Biochemist: The target is an HD-GYP domain-containing protein from Magnetospirillum moscoviense, possibly just one domain of it, and the binder is a nanobody.

Target: MNGTGYPFGWTAERIDTETRILTMCDIFQALCQIRPYRGRLPVDDVVAIMQTMVTAGELDPSIFRVVLANRTELYKIAIREGMEAG

Starting nanobody: QVQLQESGGGLVQPGGSLRLSCAASGRSGYIVTLGWFRQAPGKGREFVASIDYPSGGTDYTDSVKGRFTISRDNAKNTMYLQMNNLKPEDTATYYCARLELIYTGGRYSFYDHWGQGTQVTVSS

A model of the two together, with the target as the first chain:
Amino acid sequence: MNGTGYPFGWTAERIDTETRILTMCDIFQALCQIRPYRGRLPVDDVVAIMQTMVTAGELDPSIFRVVLANRTELYKIAIREGMEAG
Amino acid sequence: QVQLQESGGGLVQPGGSLRLSCAASGRSGYIVTLGWFRQAPGKGREFVASIDYPSGGTDYTDSVKGRFTISRDNAKNTMYLQMNNLKPEDTATYYCARLELIYTGGRYSFYDHWGQGTQVTVSS
């Protein structure tokens, strides 16, 4: 056991991968929110900002490629969920 | 912590020009947008201009289009507002702002950082 408190059989790599996916989704969803003083960022600006985070080593490039490939549908979902919650 | 400091304000006659600067230090999250806002006495703070961080795309409120130009120098971590053909209705305290995406309370959300403001007065 690596001292993290996770169940036996989990590895740091597996846990890191799930965390990277959740972080990617959280950041995408957050960037799709209405800005405090302007409307929403267009989806192309959302992914452009995330690309800078990938280039800086802060987001997983392989996971981001999936987000990028599906950006239009993910954006529609993020906007719809924000309206329903609001 | 993030600190924003405006400079370049002052008193100018109608038709004159000023260049505002906003020097920034620090970073608490991911930079999204840089902007200028203004507030005249007894009024709310209103949007003037913005520049999106990665794309460089700009936007302006209608009343300043063609007269004001936002720009940035990333090497100096400084943003500028060139204000030409100033009018009395441009009189206000001008604030620079940096919109960041920050992680707080278990989620990511937008957060605005503000400068202290610099006074621009357009009067004969």
């Amino acid at each position: 056991m690596n001292g993290t408190g996770y169940p036996f059989g989990w590895t740091a790599e597996r846990i890191d991968t799930e965390t990277r996916i959740l972080t990617m989704c959280d950041i995408f969803q957050a960037l799709c929110q209405i800005r405090p003083y302007r409307g929403r960022l267009p989806v192309d600006d959302v992914v452009a900002i995330m690309q800078t985070m990938v280039t800086a080593g802060e987001l997983d490039p392989s996971i981001f490629r999936v987000v990028l490939a599906n950006r239009t549908e993910l954006y529609k979902i993020a906007i719809r969920e924000g309206m329903e919650a609001g | 912590q993030v600190q924003l400091q405006e400079s370049g304000g002052g008193l100018v006659q109608p038709g004159g020009s000023l260049r505002l600067s906003c020097a920034a230090s620090g970073r608490s999250g991911y930079i999204v947008t840089l902007g200028w806002f203004r507030q005249a006495p007894g009024k709310g703070r209103e949007f003037v201009a913005s520049i999106d961080y990665p794309s460089g795309g700009t936007d302006y409120t209608d009343s300043v289009k063609g007269r004001f130009t936002i720009s940035r120098d990333n090497a100096k971590n400084t943003m500028y507002l060139q204000m030409n053909n100033l009018k009395p209705e441009d009189t206000a305290t001008y604030y620079c702002a940096r919109l960041e995406l920050i992680y707080t309370g278990g989620r990511y959300s937008f957060y605005d950082h503000w400068g202290q403001g610099t006074q621009v007065t357009v009067s004969s």

Where is the site?

Structural biologist: It spans helical stretches of the target, around I27 and I49, and the loop carrying P36, Y37 and R38. Numbering is sequential along each chain, with no antibody scheme. All structures and outcomes here are computed predictions, plausible but never measured.

Biochemist: The binder's V32, in CDR1, rests against target L41 and I49. Is the V32->W mutant predicted to hold the target more firmly?

Structural biologist: No, far less firmly, and it has no reliable pose. Tryptophan is probably too bulky for that space.

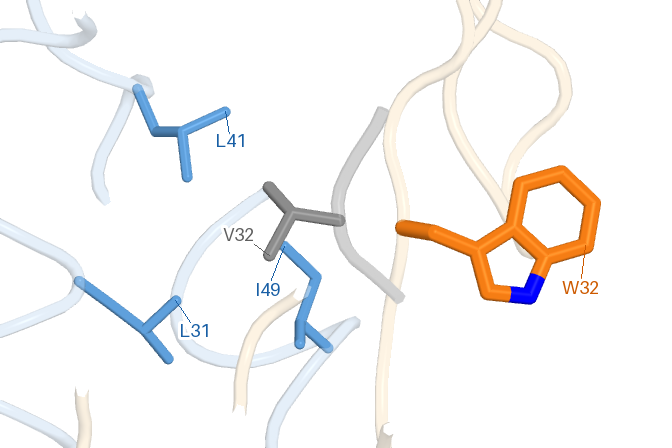
V32->W laid onto the earlier pose near target L31, L41 and I49, with the old side chain gray, the new one orange and target residues blue. Throughout, dashed lines are the polar contacts of just the one model drawn; the discussion ignores those that don't recur across predictions.

Biochemist: D112, in CDR3, lies against target P36. Does D112->M bind less well in the model?

Structural biologist: No, better, so it becomes the baseline. Methionine settles against target Y37, and binder T33 now meets P36 and hydrogen-bonds to Y37. The binder gives up contacts with target R35, including a salt bridge, and L31. A nonpolar side chain likely suits this proline and aromatic surface better than a charge.

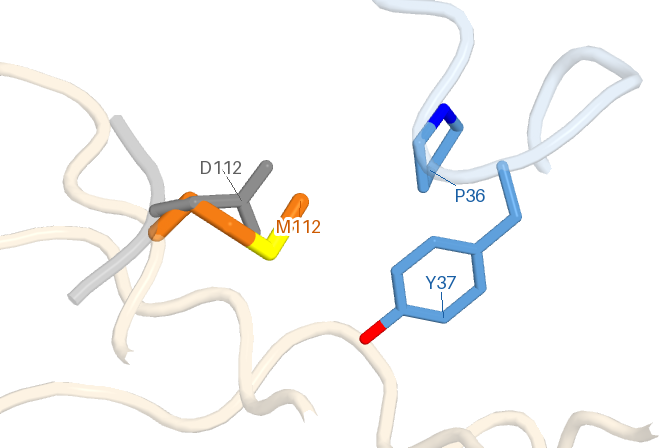
D112->M with target P36 and Y37.

Biochemist: R98, also in CDR3, only grazes target Y37. Is R98->T tolerated without loss of predicted affinity?

Structural biologist: No, affinity is lost. Threonine grazes Y37 too, but binder T33 loosens on the target loop and binder S55 loses a backbone hydrogen bond to target D45. The arginine may support the binding loops indirectly.

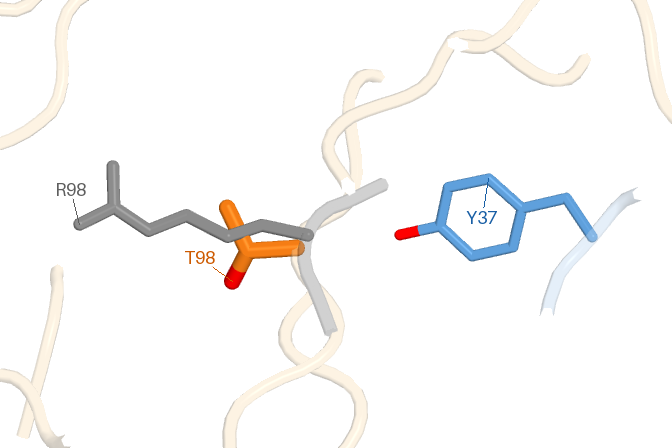
R98->T with target Y37.

Biochemist: T33, in CDR1, touches target P36 and Y37, hydrogen-bonding to Y37 through backbone and side chain. How does modelled binding shift with T33->P?

Structural biologist: Sharply downward, with no trustworthy pose. Proline has neither a hydroxyl nor a backbone NH, and it may distort the strand.

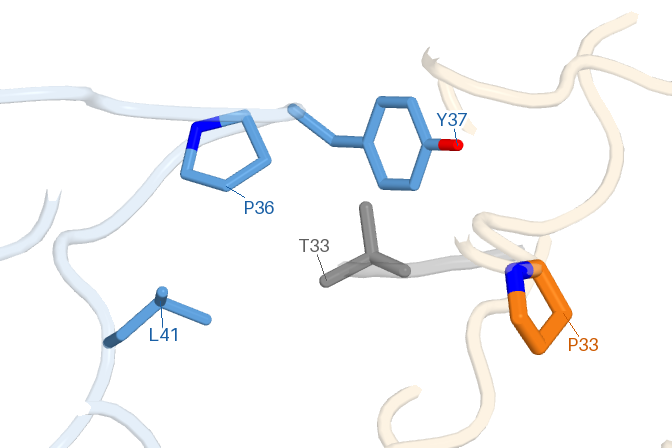
T33->P laid onto the earlier pose near target P36, Y37 and L41.

Biochemist: A97, at the base of CDR3, touches target Y37 and makes a backbone hydrogen bond to it. I only want mutants that improve predicted binding. Does A97->L qualify?

Structural biologist: It doesn't; binding falls steeply, and the model finds no convincing placement. Leucine presumably takes room that Y37 needs.

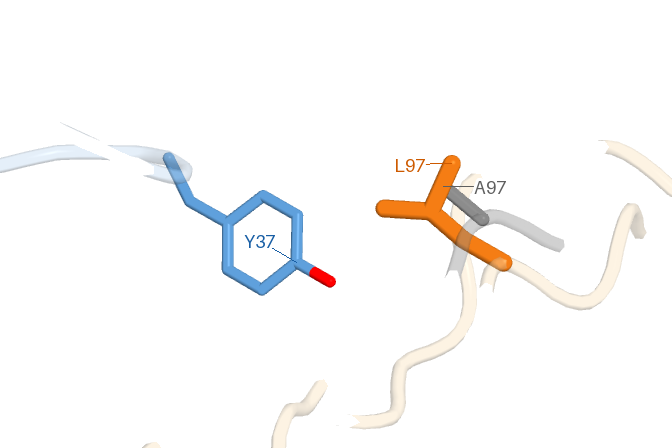
A97->L with target Y37.

Biochemist: S50, in CDR2, also sits against target Y37. Suppose we introduce S50->Q. Is binding predicted to drop?

Structural biologist: Yes, a long way. Glutamine keeps that contact and hydrogen-bonds to the backbone of target R38, while binder T33 loses its side-chain bond to Y37. Crowding around Y37 may outweigh the new bond.

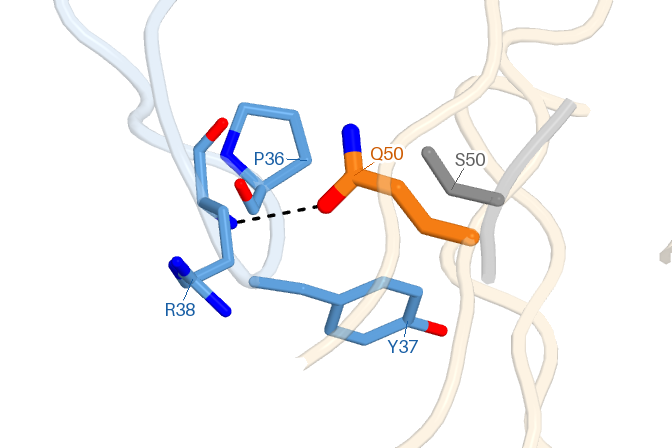
S50->Q with target P36, Y37 and R38.

Biochemist: Y103, in CDR3, has no lasting contact with the target. Would Y103->F give a firmer predicted grip than the baseline?

Structural biologist: Yes, firmer, and it joins M112 in the baseline. Phenylalanine nestles against target T23, I27, M53 and E58. Binder Y108 moves from M53 and E58 to D26 and A30, and binder L101 regains target L31. Without a hydroxyl, the ring is probably easier to bury in this partly hydrophobic patch.

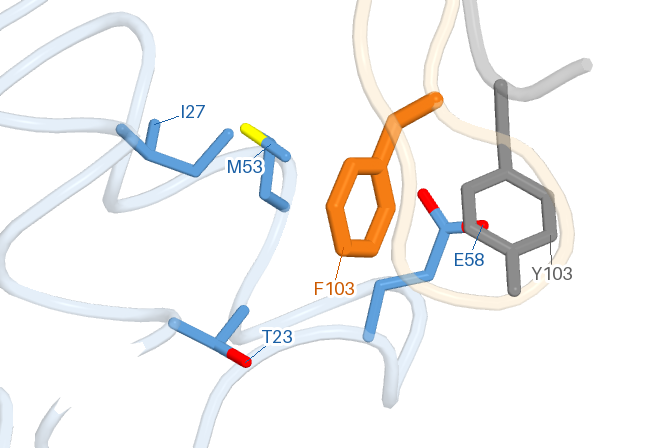
Y103->F with target T23, I27, M53 and E58.

Biochemist: Back to the binder's T33, still bonded to target Y37 and touching P36. Is T33->R expected to bind less well?

Structural biologist: Yes, much less well. Arginine still touches both and hydrogen-bonds to the backbone of target P36 and G39, but the bonds to Y37 go. Binder F103 also slips off target T23 and I27. The long side chain seems to unseat the interface.

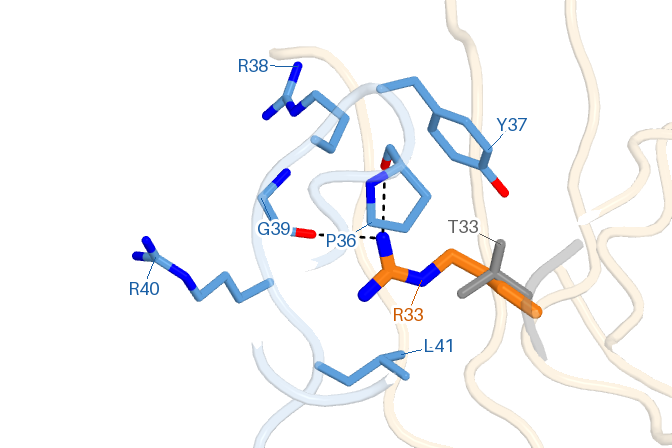
T33->R with target P36, Y37, R38 and G39.

Biochemist: Binder V32 still meets target L41 and I49. Is V32->I tolerated in the model?

Structural biologist: Yes, with affinity about unchanged, so valine stays. Isoleucine additionally reaches target L31 and I34, while T33 loses its side-chain bond to Y37. There appears to be room for an extra carbon, though not for tryptophan's rings.

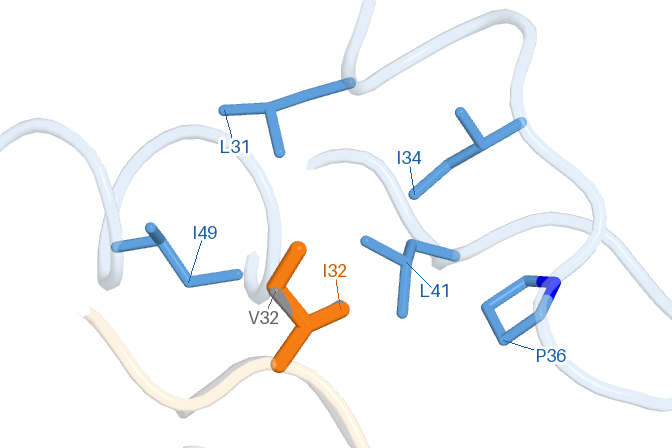
V32->I with target L31, I34, L41 and I49.

Biochemist: Y108, in CDR3, now lies across target D26, I27 and A30. Which way does predicted binding move with Y108->T?

Structural biologist: It hardly moves, and the baseline stands. Threonine keeps only I27, which suggests that tyrosine's wider contact adds little.

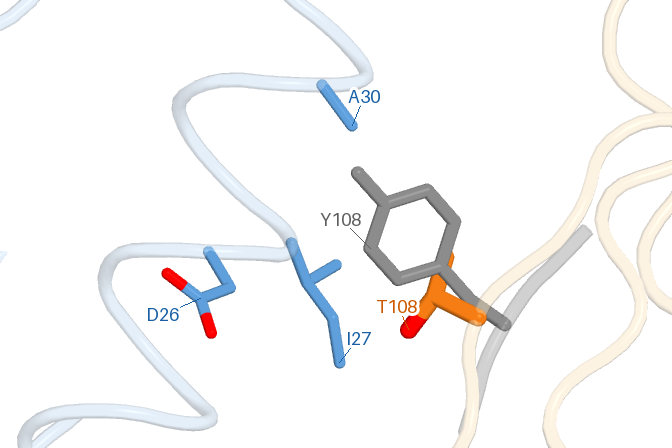
Y108->T with target D26, I27 and A30.

Biochemist: Binder R98 still just brushes target Y37. Does R98->F qualify as a predicted improvement?

Structural biologist: It doesn't; binding goes down. Phenylalanine scarcely touches Y37 either, while binder T33 loses its side-chain bond to Y37 and L101 leaves target L31. Direct contacts explain neither swap at 98, so I again suspect a structural role for arginine.

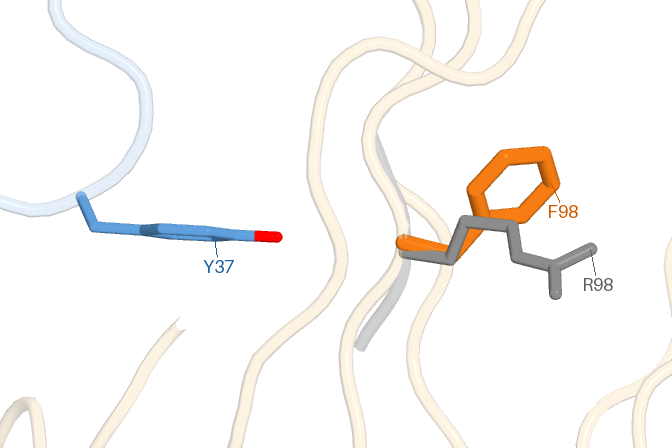
R98->F with target Y37.

Biochemist: Assume T33->D replaces the threonine that holds target P36 and Y37. Is a drop predicted?

Structural biologist: Yes. Aspartate forms a salt bridge with target R35 and hydrogen-bonds to Y37, but loses the packing and the backbone bond. The whole binder shifts, and its Y30, S50 and S55 lose contacts. The charge pair may pull it out of a better fit.

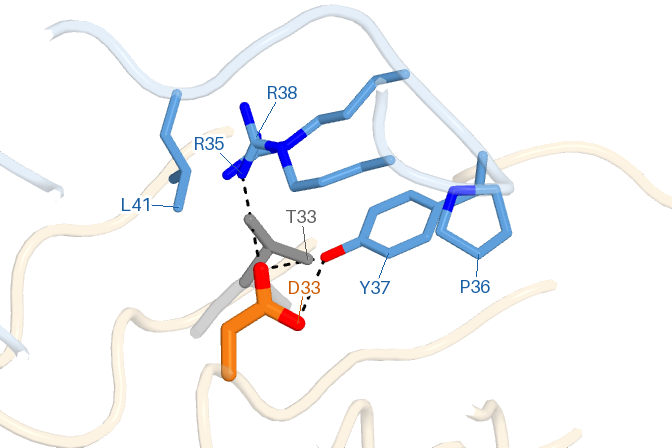
T33->D with target R35, P36 and Y37.

Biochemist: Binder Y108 remains on target D26, I27 and A30. Does Y108->H leave the target more firmly bound in the model?

Structural biologist: Yes, more firmly, and it enters the baseline beside F103 and M112. Histidine keeps I27 and A30 and hydrogen-bonds to D26, plausibly supplying a polar partner that neither tyrosine nor threonine did. T33's side-chain bond to Y37 disappears, so that bond alone seems dispensable.

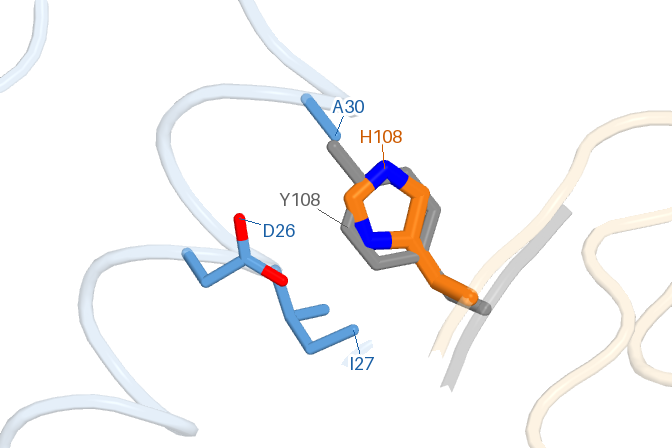
Y108->H with target D26, I27 and A30.

Biochemist: F110, in CDR3, covers target A30, L31 and I34. Is F110->W predicted to bind less well?

Structural biologist: No, about as well, and phenylalanine stays. Tryptophan covers the same residues, while binder L99 loses target I34. The larger ring apparently fits but offers nothing extra.

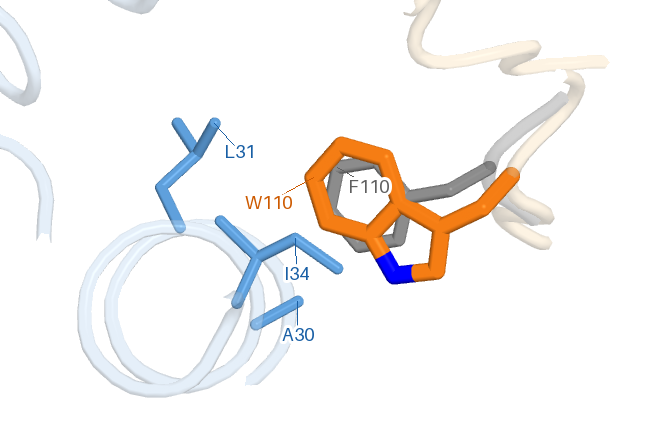
F110->W with target A30, L31 and I34.

Biochemist: Y30, in CDR1, spreads over target T52, M53, A56 and E58. Can the binder take Y30->M without losing predicted affinity?

Structural biologist: No, the loss is large. Methionine keeps T52 and M53 but misses A56 and E58, and binder L101 leaves target L31. A broad, rigid ring probably covers this helix end better than a flexible chain.

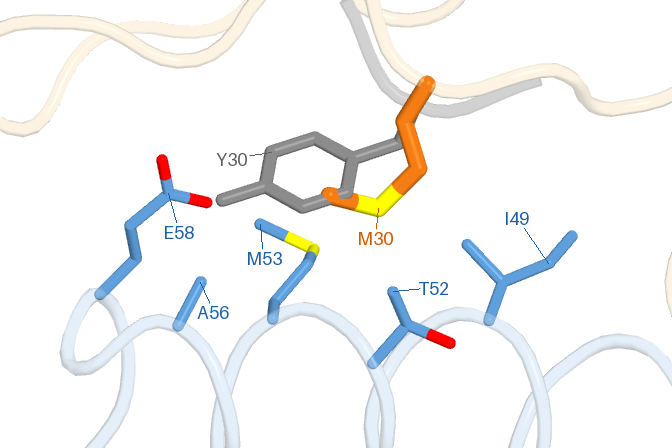
Y30->M with target T52, M53, A56 and E58.

Biochemist: L99, in CDR3, is tucked against target I34 and P36. How does computed binding shift with L99->W?

Structural biologist: Downward. Tryptophan retains P36 but loses I34, perhaps because its flat bulk cannot tuck in as leucine does.

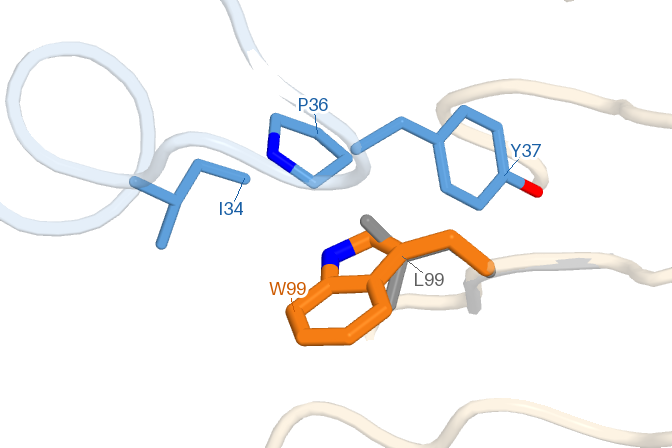
L99->W with target I34, P36 and Y37.

Biochemist: Binder F103 sits on target T23, I27, M53 and E58. Does the reverse swap, F103->Y, count as a predicted gain now?

Structural biologist: It doesn't; binding declines. This time tyrosine reaches the same residues, though binder L99 loses target I34. So tyrosine can occupy the site, and its disadvantage may be the cost of burying a hydroxyl.

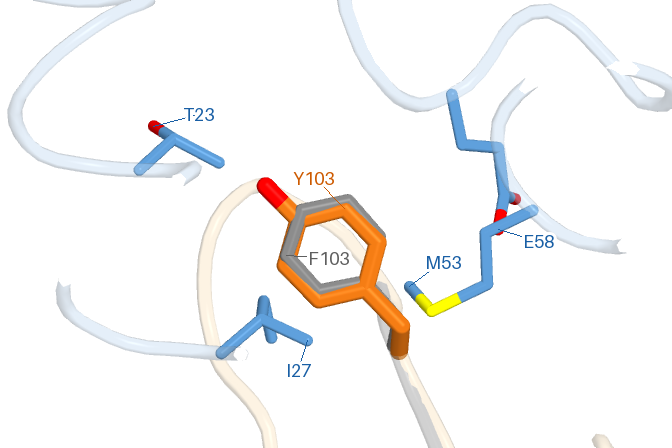
F103->Y with target T23, I27, M53 and E58.

Biochemist: Take F110->D, where the binder's ring covers target A30, L31 and I34. Is binding predicted to fall?

Structural biologist: Yes, it falls. Aspartate keeps only I34. A short, charged side chain likely leaves this hydrophobic patch poorly covered, whereas both aromatics span it.

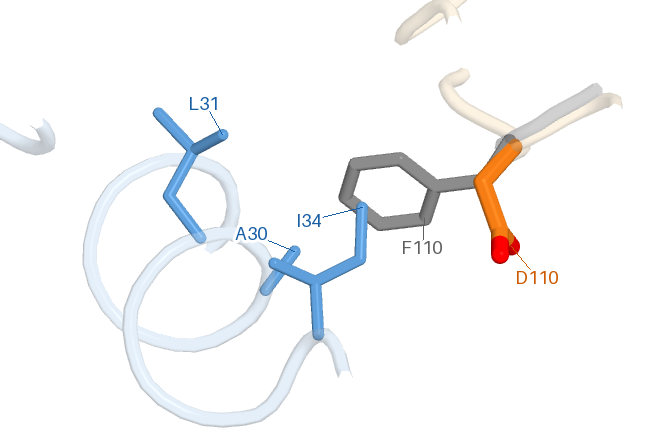
F110->D with target A30, L31 and I34.

Biochemist: Which design comes out best overall?

Structural biologist: Y103->F/Y108->H/D112->M. It is predicted to bind far better than the starting nanobody, with a confidently modelled interface.

Final nanobody: QVQLQESGGGLVQPGGSLRLSCAASGRSGYIVTLGWFRQAPGKGREFVASIDYPSGGTDYTDSVKGRFTISRDNAKNTMYLQMNNLKPEDTATYYCARLELIFTGGRHSFYMHWGQGTQVTVSS

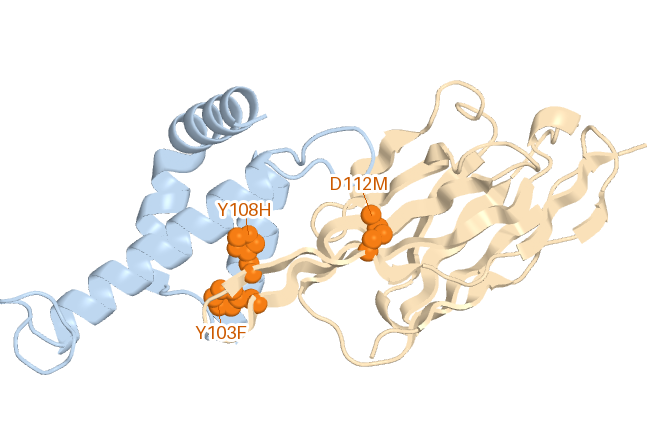
The whole final complex, with the target pale blue, the binder pale orange and the changed side chains as orange spheres.

Biochemist: What does this target want from a binder?

Structural biologist: The predictions favor a close fit around target P36 and Y37. That means threonine at binder 33, small residues at 50 and 97, leucine at 99 and methionine rather than aspartate at 112. Framework F37 and F47 also meet Y37, and binder D59 pairs with target R38, though no swap probes those.

On the target's helices, they favor nonpolar cover: tyrosine at binder 30, valine or isoleucine at 32, phenylalanine at 103 and an aromatic at 110. Histidine at 108 adds a hydrogen bond to target D26, and arginine is best kept at 98 despite its minimal contact.

They disfavor extra bulk at binder 32, 50, 97 and 99, proline or charge at 33, losing the ring at 30, a hydroxyl at 103 and an acid at 110. A new hydrogen bond or salt bridge does not appear to pay when it disturbs the surrounding fit.